Target: addiction module antitoxin from Cyanophyceae, possibly a single domain of it: MSYQVNLPKTVQKQLNTLPQELKQRILKTLVQLQEEPRPVNSLQMKGGQGFRLRIGDYRVLYDIDDGNKIVNLRRIGHRREIYRDL

Starting binder: SEKEKIREFRRSLANDKNLEKVLEEAAAAESKEEAQEIMRKFADRKHKELGITLSEKSFERAREIAVWILDDFVDGLKKGDPNALKDALEELQ

This is the structural model for those sequences.
């Protein structure tokens, strides 16, 4: 059964600030997470719950709930800003 | 606050005179796991030197974010990005 990708309102706002072409690239990748939530371009935090997905100069931070098959997006942003206040 | 202590810790990594050498050593590592461990050891030493009163969970999270930044640095070097080091320093801060 495929994973459900959950986009909270804050993440939707971050996505909506991006140029349309980049937004579509990111959306396509998020759809792919439904079938494979741990793609090769994602790195898991050791001992933690966080994942960081690389798309060009952008990063997507997310968590996986395998029990409920949910991918919870946490943050989308440029690599230079994505790690601030973490 | 805990967030302010995390920022202090990350700035201490970014301003450490040995950071560039550590990043170069990690980039030369034979595997991703070895590279990540080099960065973790550096973060562990810095934390011990500073004596910052972070919870174990907060420190481990901050250390692992530094590992994510290292991964970005190594990827940048493989792609020939001339800004790889500059970006890593900015991402830490």
């Amino acid at each position: 059964m495929s994973y459900q990708v959950n986009l909270p309102k804050t993440v939707q706002k971050q996505l909506n600030t991006l140029p349309q072409e980049l937004k579509q690239r990111i959306l396509k990748t998020l759809v792919q997470l439904q079938e494979e939530p741990r793609p090769v371009n994602s790195l898991q935090m050791k001992g933690g719950q966080g994942f960081r997905l690389r798309i060009g100069d952008y990063r997507v931070l997310y968590d996986i709930d395998d029990g409920n098959k949910i991918v919870n997006l946490r943050r989308i942003g440029h690599r230079r800003e994505i790690y601030r206040d973490l | 606050s805990e967030k302010e202590k995390i920022r202090e810790f990350r700035r201490s990594l970014a301003n450490d005179k040995n950071l560039e050498k550590v990043l170069e050593e990690a980039a030369a590592a034979e595997s991703k796991e070895e590279a990540q461990e080099i960065m973790r050891k550096f973060a562990d030493r810095k934390h011990k030197e500073l004596g910052i009163t972070l919870s174990e969970k907060s420190f481990e999270r901050a250390r692992e974010i530094a590992v994510w930044i290292l991964d970005d640095f190594v990827d940048g070097l493989k792609k020939g990005d001339p800004n790889a080091l500059k970006d890593a320093l900015e991402e830490l801060q």

All structures and binding outcomes here are predictions from a modelled interface, not measurements.

## Positions 10, 69 and 72

The first mutant changes the binder's R to Y at position 10, I to Y at 69 and D to G at 72. R10 and I69 both lie against target Y83, and R10 hydrogen-bonds to its backbone. D72 hydrogen-bonds to Y83 and forms salt bridges with target R52, R54 and R59.

Interaction is predicted to be strongly disfavoured, so the starting design remains the parent. The mutant cannot be placed reliably on the target. Losing a carboxylate among arginines is a plausible cause, though the new tyrosines could also crowd Y83.

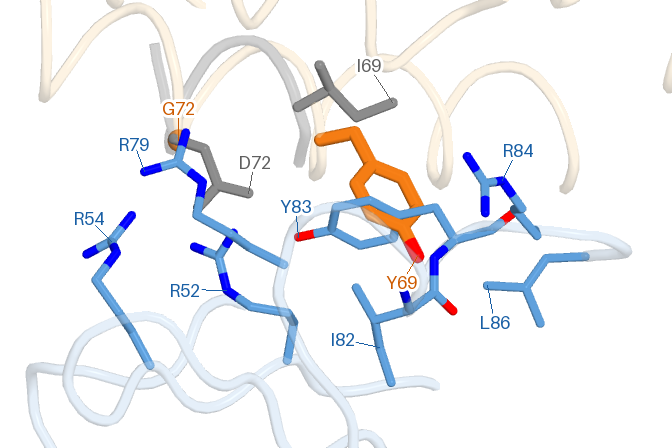
D to G at 72 and I to Y at 69, overlaid on the parent's pose near target R52, R54 and Y83, with old side chains gray, new ones orange and target residues blue. These views use one predicted model apiece and draw its polar contacts as dashes; the description keeps to bonds found in a majority of the models.

## Position 50

The substitution is L to N at position 50, a helix 3 residue with no persistent target contact.

The predicted outcome is better binding, and this mutant becomes the parent. N50 also stays clear of the target, and binder E90 loses its salt bridge to target R80. The contacts do not explain the gain.

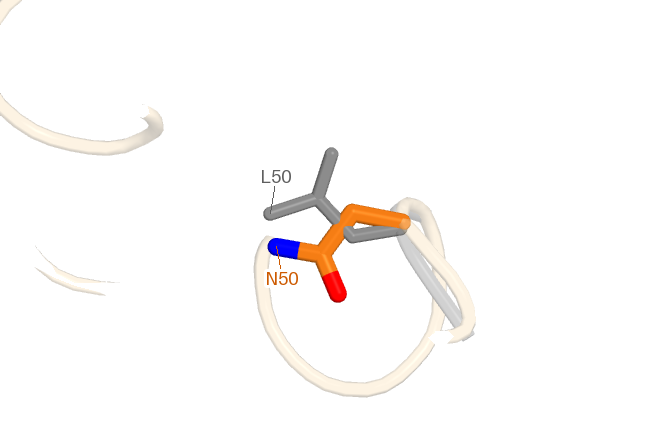
L to N at 50, with no target residue close enough to draw.

## Positions 20, 23 and 75

This mutant combines E to R at position 20, L to A at 23 and D to E at 75. The first two sit in helix 2, without steady target contacts. D75, in helix 4, rests against target R54 and forms a salt bridge with it.

Together they increase predicted affinity, and all three are carried forward. E75 still touches R54 but loses the bridge, while R20 and A23 remain off the interface. Binder I65 gains contact with target M45, and the bridge from E90 to target R80 returns. The benefit may be indirect and cannot be assigned to one substitution.

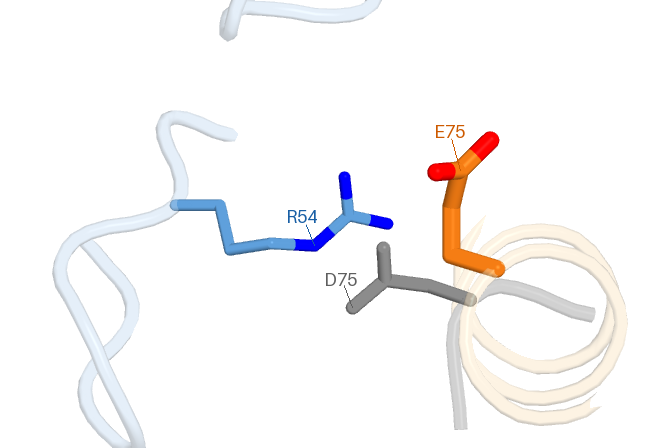
D to E at 75, beside target R54.

## Positions 34, 44 and 91

Here the binder takes E to K at position 34, D to N at 44 and E to T at 91. Only E91, in helix 5, engages the target, lying against R79 and Y83 and pairing with R79's charge.

Predicted binding is about the same as the parent's, and the parent stays. T91 keeps only the Y83 contact, while K34 and N44 add none. Binder D87 picks up a salt bridge to target R79, which may offset the one lost.

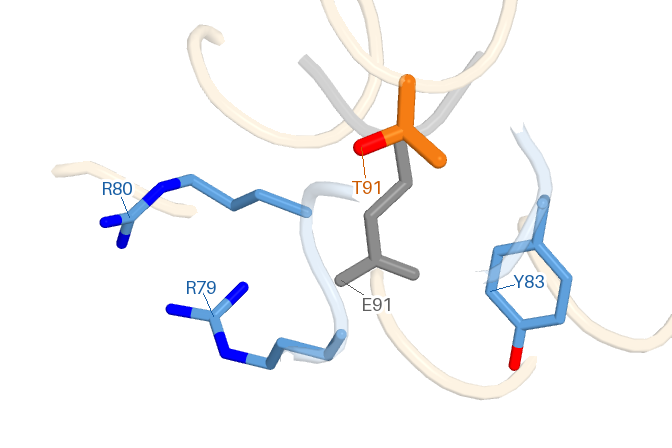
E to T at 91, near target R79, R80 and Y83.

## Position 10

The lone substitution is R to S at position 10. From helix 1, R10 reaches the side chain and backbone of target Y83.

Interaction is predicted to be far weaker, and the parent is kept. S10 has no lasting target contact. In helix 4, I65 loses target M45 and Y83, and W68 loses its hydrogen bond to the backbone of target L43. New contacts from binder R61 to target Q49 and L86 evidently do not compensate. Arginine's reach seems to secure the target's C-terminal loop and help seat helix 4.

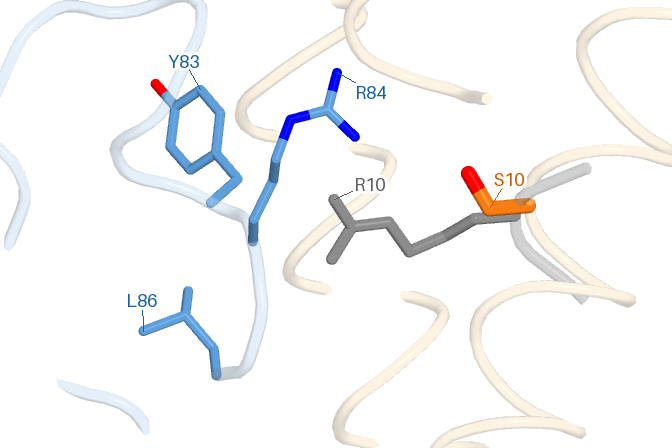
R to S at 10, near target Y83, R84 and L86.

## Position 91

This mutant changes E to I at position 91, replacing the acid that contacts target R79 and Y83.

The model shows essentially no change in binding, so the substitution is not adopted. I91 leans on target R80, binder D87 again takes up R79, and E90 loses its bridge to R80. The charge at 91 appears dispensable, perhaps because D87 can stand in.

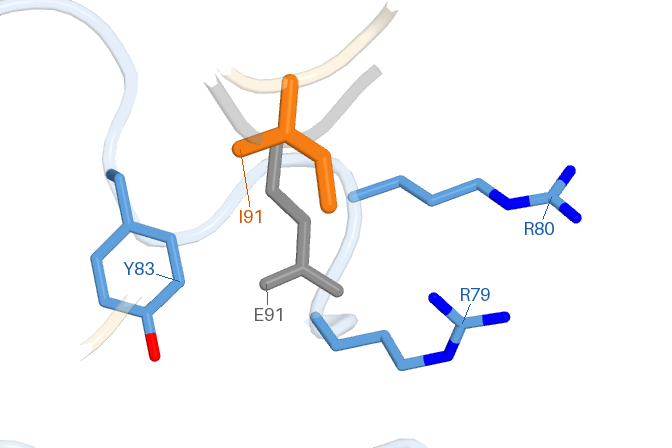
E to I at 91, among target R79, R80 and Y83.

## Positions 69, 71 and 79

Three substitutions fall in helix 4: I to L at position 69, D to T at 71 and K to N at 79. I69 touches target Y83, and D71 lies against target L43 while bridging to R52 and R54. Binder K79 has no regular partner on the target.

The set sharply lowers predicted affinity and is dropped. L69 and T71 keep the packing, but the salt bridges from 71 vanish. So do I65's contact with target M45 and the hydrogen bonds from W68 to target L43 and D72 to target Y83. The missing charge is the likeliest cause, though it is not isolated.

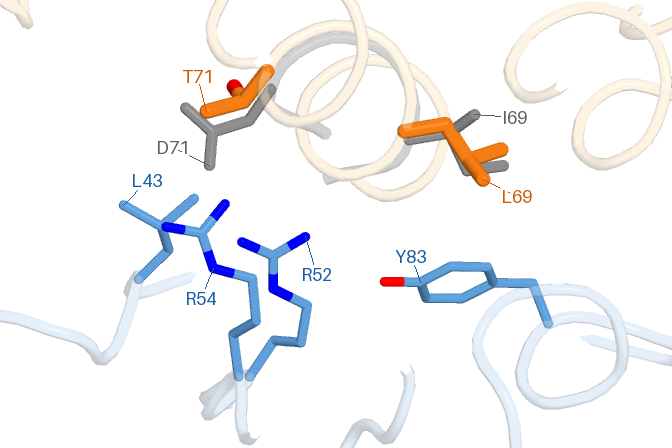
D to T at 71 and I to L at 69, with target L43, R52, R54 and Y83.

## Position 73

The substitution is F to Y at position 73, which lies in helix 4 but makes no sustained target contact.

This mutant is predicted to be practically indistinguishable from the parent, which stays. Y73 finds no target partner either, so the added hydroxyl seems to have little to offer.

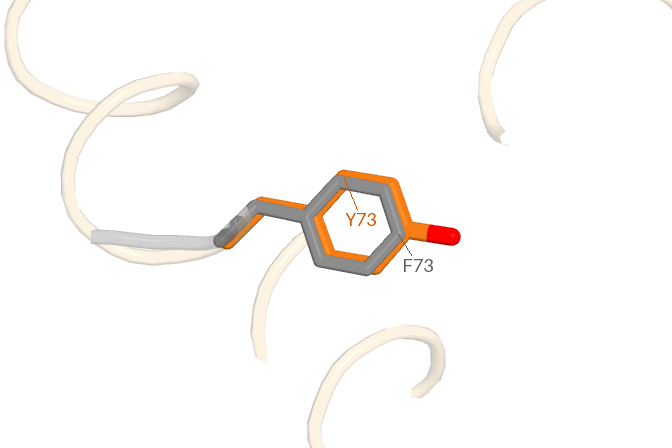
F to Y at 73, with no target residue within drawing range.

## Position 72

This mutant makes D to E at position 72. In the parent, D72 bridges to target R52, R54 and R59, touches R79 and hydrogen-bonds to Y83.

Interaction is predicted to be disfavoured, and D72 is retained. E72 keeps those contacts, adding a bridge to R79 and packing against Y83. However, binder I65 loses target Y83, E75 loses R54, and E90 loses R80. The longer side chain probably displaces its neighbours, so the site appears to select for length as well as charge.

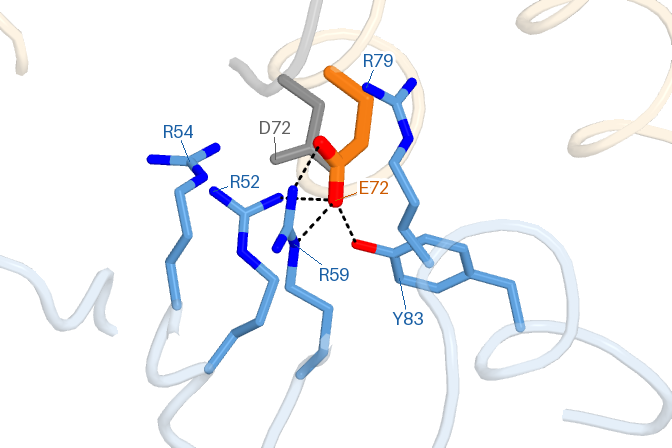
D to E at 72, among target R52, R54, R59, R79 and Y83.

## Positions 36, 44 and 91

The binder takes Q to L at position 36, D to N at 44 and E to I at 91. Q36, in helix 3, only grazes target L43. D44 is off the interface, and E91 contacts target R79 and Y83.

The predicted outcome is an improvement, making this the new parent. L36 packs against L43, I91 rests on target R80 and Y83, and binder D87 bridges to R79. N44 touches nothing on the target consistently. The leucine pairing is a plausible hydrophobic gain, since the other two substitutions appeared in neutral mutants, but L36 is never tested alone.

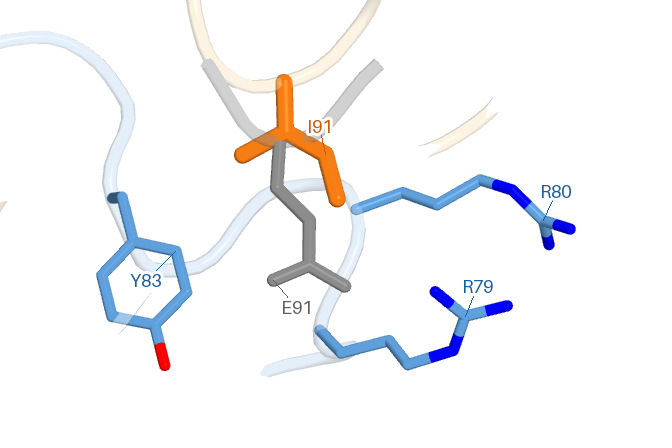
E to I at 91, beside target R79, R80 and Y83.

## Positions 37, 64 and 75

This mutant combines E to S at position 37, E to L at 64 and E to K at 75. E37 forms a salt bridge with target K46. E64 lies against target M45 and K46 and hydrogen-bonds to the K46 backbone, while E75 just brushes target R54.

Predicted affinity falls steeply, and the parent stands. Neither S37 nor L64 holds K46, although L64 keeps M45. K75 puts positive charge beside target R52 and R54, and binder D71 loses its bridge to R54. Both the release of K46 and charge repulsion could contribute.

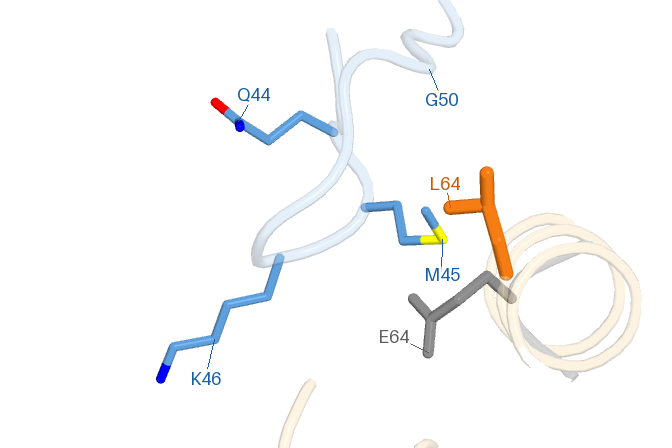
E to L at 64, near target Q44, M45, K46 and G50.

## Positions 10, 40 and 64

The substitutions are R to K at position 10, R to I at 40 and E to I at 64. R10 now hydrogen-bonds to the backbones of target Y83 and L86. R40 lies against target K46 despite their like charges, and E64 contacts M45 and K46.

The mutant is predicted to bind far more loosely and is set aside. K10 keeps only the Y83 bond. I40 and I64 both settle on M45, and binder E37's bridge to K46 disappears. Extra hydrophobic contact with M45 apparently cannot replace the lost polar contacts.

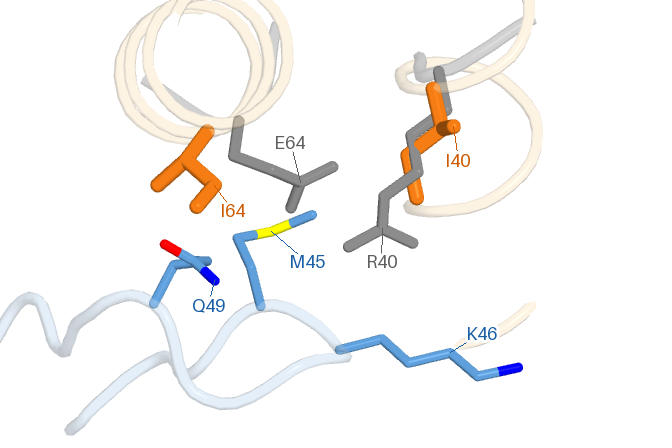
E to I at 64 and R to I at 40, around target M45, K46 and Q49.

## Position 91

The substitution is I to V at position 91, where the parent packs against target R80 and Y83.

Interaction is predicted to be largely unaffected, and I91 stays. V91 reaches the same residues, suggesting that isoleucine's extra carbon matters little.

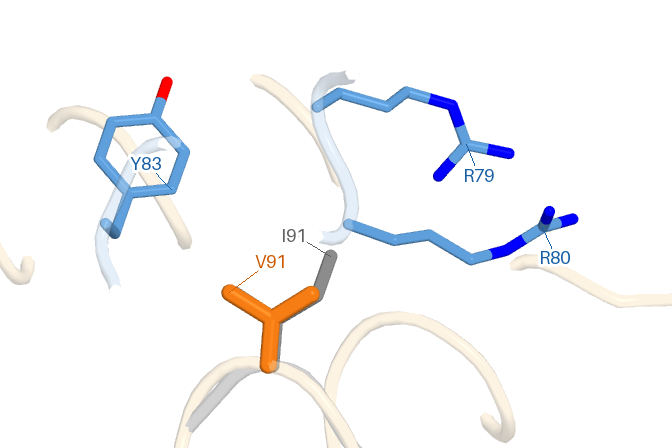
I to V at 91, near target R79, R80 and Y83.

## Positions 10, 87 and 91

Here the binder takes R to I at position 10, D to E at 87 and I to R at 91. R10 holds the backbone of target Y83 and L86, D87 bridges to target R79 and R80, and I91 touches R80 and Y83.

The predicted outcome is a large decline, leaving the parent in place. I10 loses its hold on the target, while E87 keeps the bridges. R91 hydrogen-bonds to the R80 backbone but sits near the like charge of target R84. The serine mutant suggests that losing R10 could suffice, though repulsion may add to it.

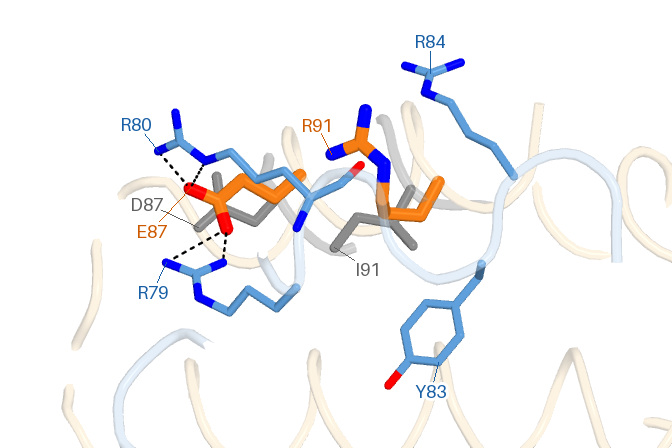
I to R at 91 and D to E at 87, with target R79, R80, Y83 and R84.

## Position 91

This mutant makes I to T at position 91, putting a polar group where isoleucine meets target R80 and Y83.

The change does not appreciably alter predicted affinity and is not kept. T91 retains Y83 and gives up R80, so packing on R80 appears optional.

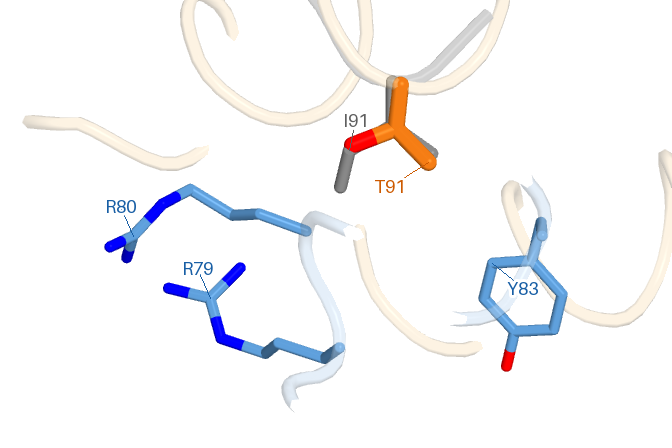
I to T at 91, beside target R79, R80 and Y83.

## Positions 64, 71 and 87

The substitutions are E to Q at position 64, D to G at 71 and D to E at 87. E64 contacts target M45 and K46, D71 engages target L43, R52 and R54, and D87 pairs with target R79 and R80.

Binding is predicted to be much looser than the parent's, and the mutant is discarded. Q64 keeps M45 but hydrogen-bonds to the backbone of target G50 instead, and binder E37 and R40 also lose K46. G71 makes no stable contact, whereas E87 preserves its bridges. Removing acids from helix 4 probably drives the loss, and glycine may also destabilise the helix.

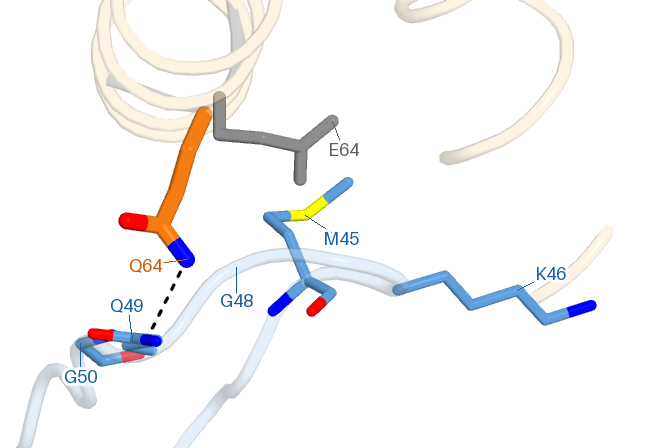
E to Q at 64, near target M45, K46, Q49 and G50.

## Positions 3, 71 and 72

This mutant combines K to S at position 3, D to T at 71 and D to R at 72. K3 makes only marginal contact with target D85. Both aspartates pair with target R52 and R54, and D72 also reaches R59 and Y83.

Interaction is predicted to be heavily disfavoured, and the parent remains. No dependable bound structure emerges. Removing both acids and adding an arginine would plausibly turn attraction into repulsion.

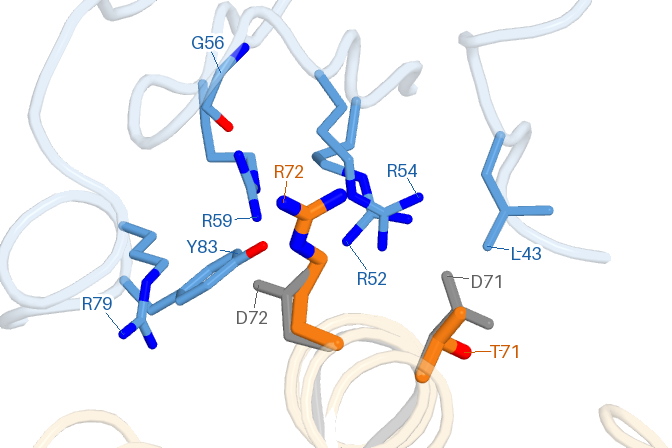
D to R at 72 and D to T at 71, overlaid on the parent's pose near target L43, R52, R54 and R59.

## Positions 6, 69 and 72

The binder takes I to R at position 6, I to M at 69 and D to K at 72. I6 skims target L86, I69 rests on target Y83, and D72 sits among target R52, R54 and R59.

The predicted outcome is a severe decline, so none is carried forward. The model again finds no trustworthy placement. Charge reversal at 72 is the leading suspect, since every mutant lacking an acid there behaves this way, but each carries other substitutions too.

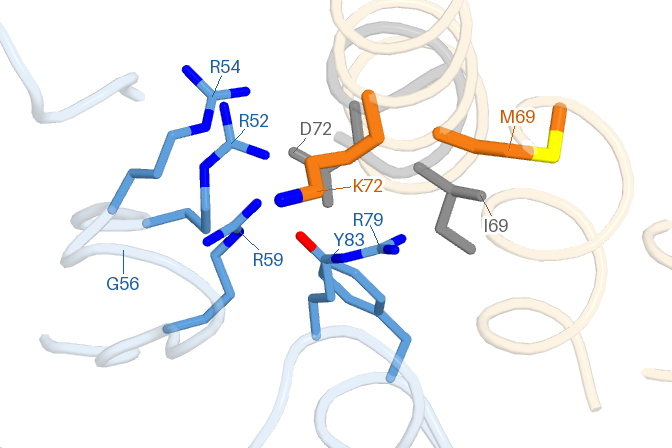
D to K at 72 and I to M at 69, overlaid on the parent's pose near target R52, R54, R59 and Y83.

## What the predictions favour

The best design carries E to R at 20, L to A at 23, Q to L at 36, D to N at 44, L to N at 50, D to E at 75 and E to I at 91. It has a confidently modelled interface and is predicted to bind far better than the start.

Final binder: SEKEKIREFRRSLANDKNLRKVAEEAAAAESKEEALEIMRKFANRKHKENGITLSEKSFERAREIAVWILDDFVEGLKKGDPNALKDALEILQ

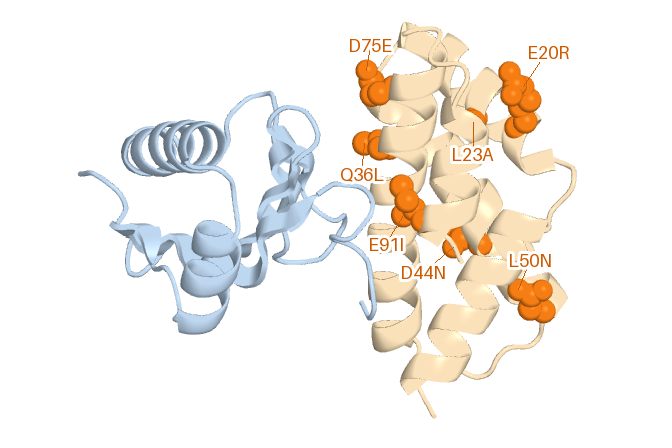
The final complex, with the target pale blue, the binder pale orange and side chains that differ from the start as orange spheres.

The predictions favour a binder that meets this basic surface with well-placed acids around a hydrophobic core. Binder D71 and D72 face target R52 and R54, with D72 also reaching R59 and Y83, and aspartate is preferred to glutamate at 72. W68, never substituted, lies against target L43, M45, G50, F51, R52, L61 and Y83. Aliphatic side chains at binder positions 36, 65 and 69 extend that packing.

Around this core, the models favour arginine at binder position 10 for the backbone of target Y83 and L86. Binder E37 and E64 hold target K46, though the evidence for them comes from combined substitutions, and an acid at 87 pairs with target R79 and R80. Position 91 tolerates E, I, V or T.

The changes to avoid, on these predictions, are shortening R10, removing the acids at 64, 71 or 72, and placing positive charge at 72 or 75, facing the target's arginines.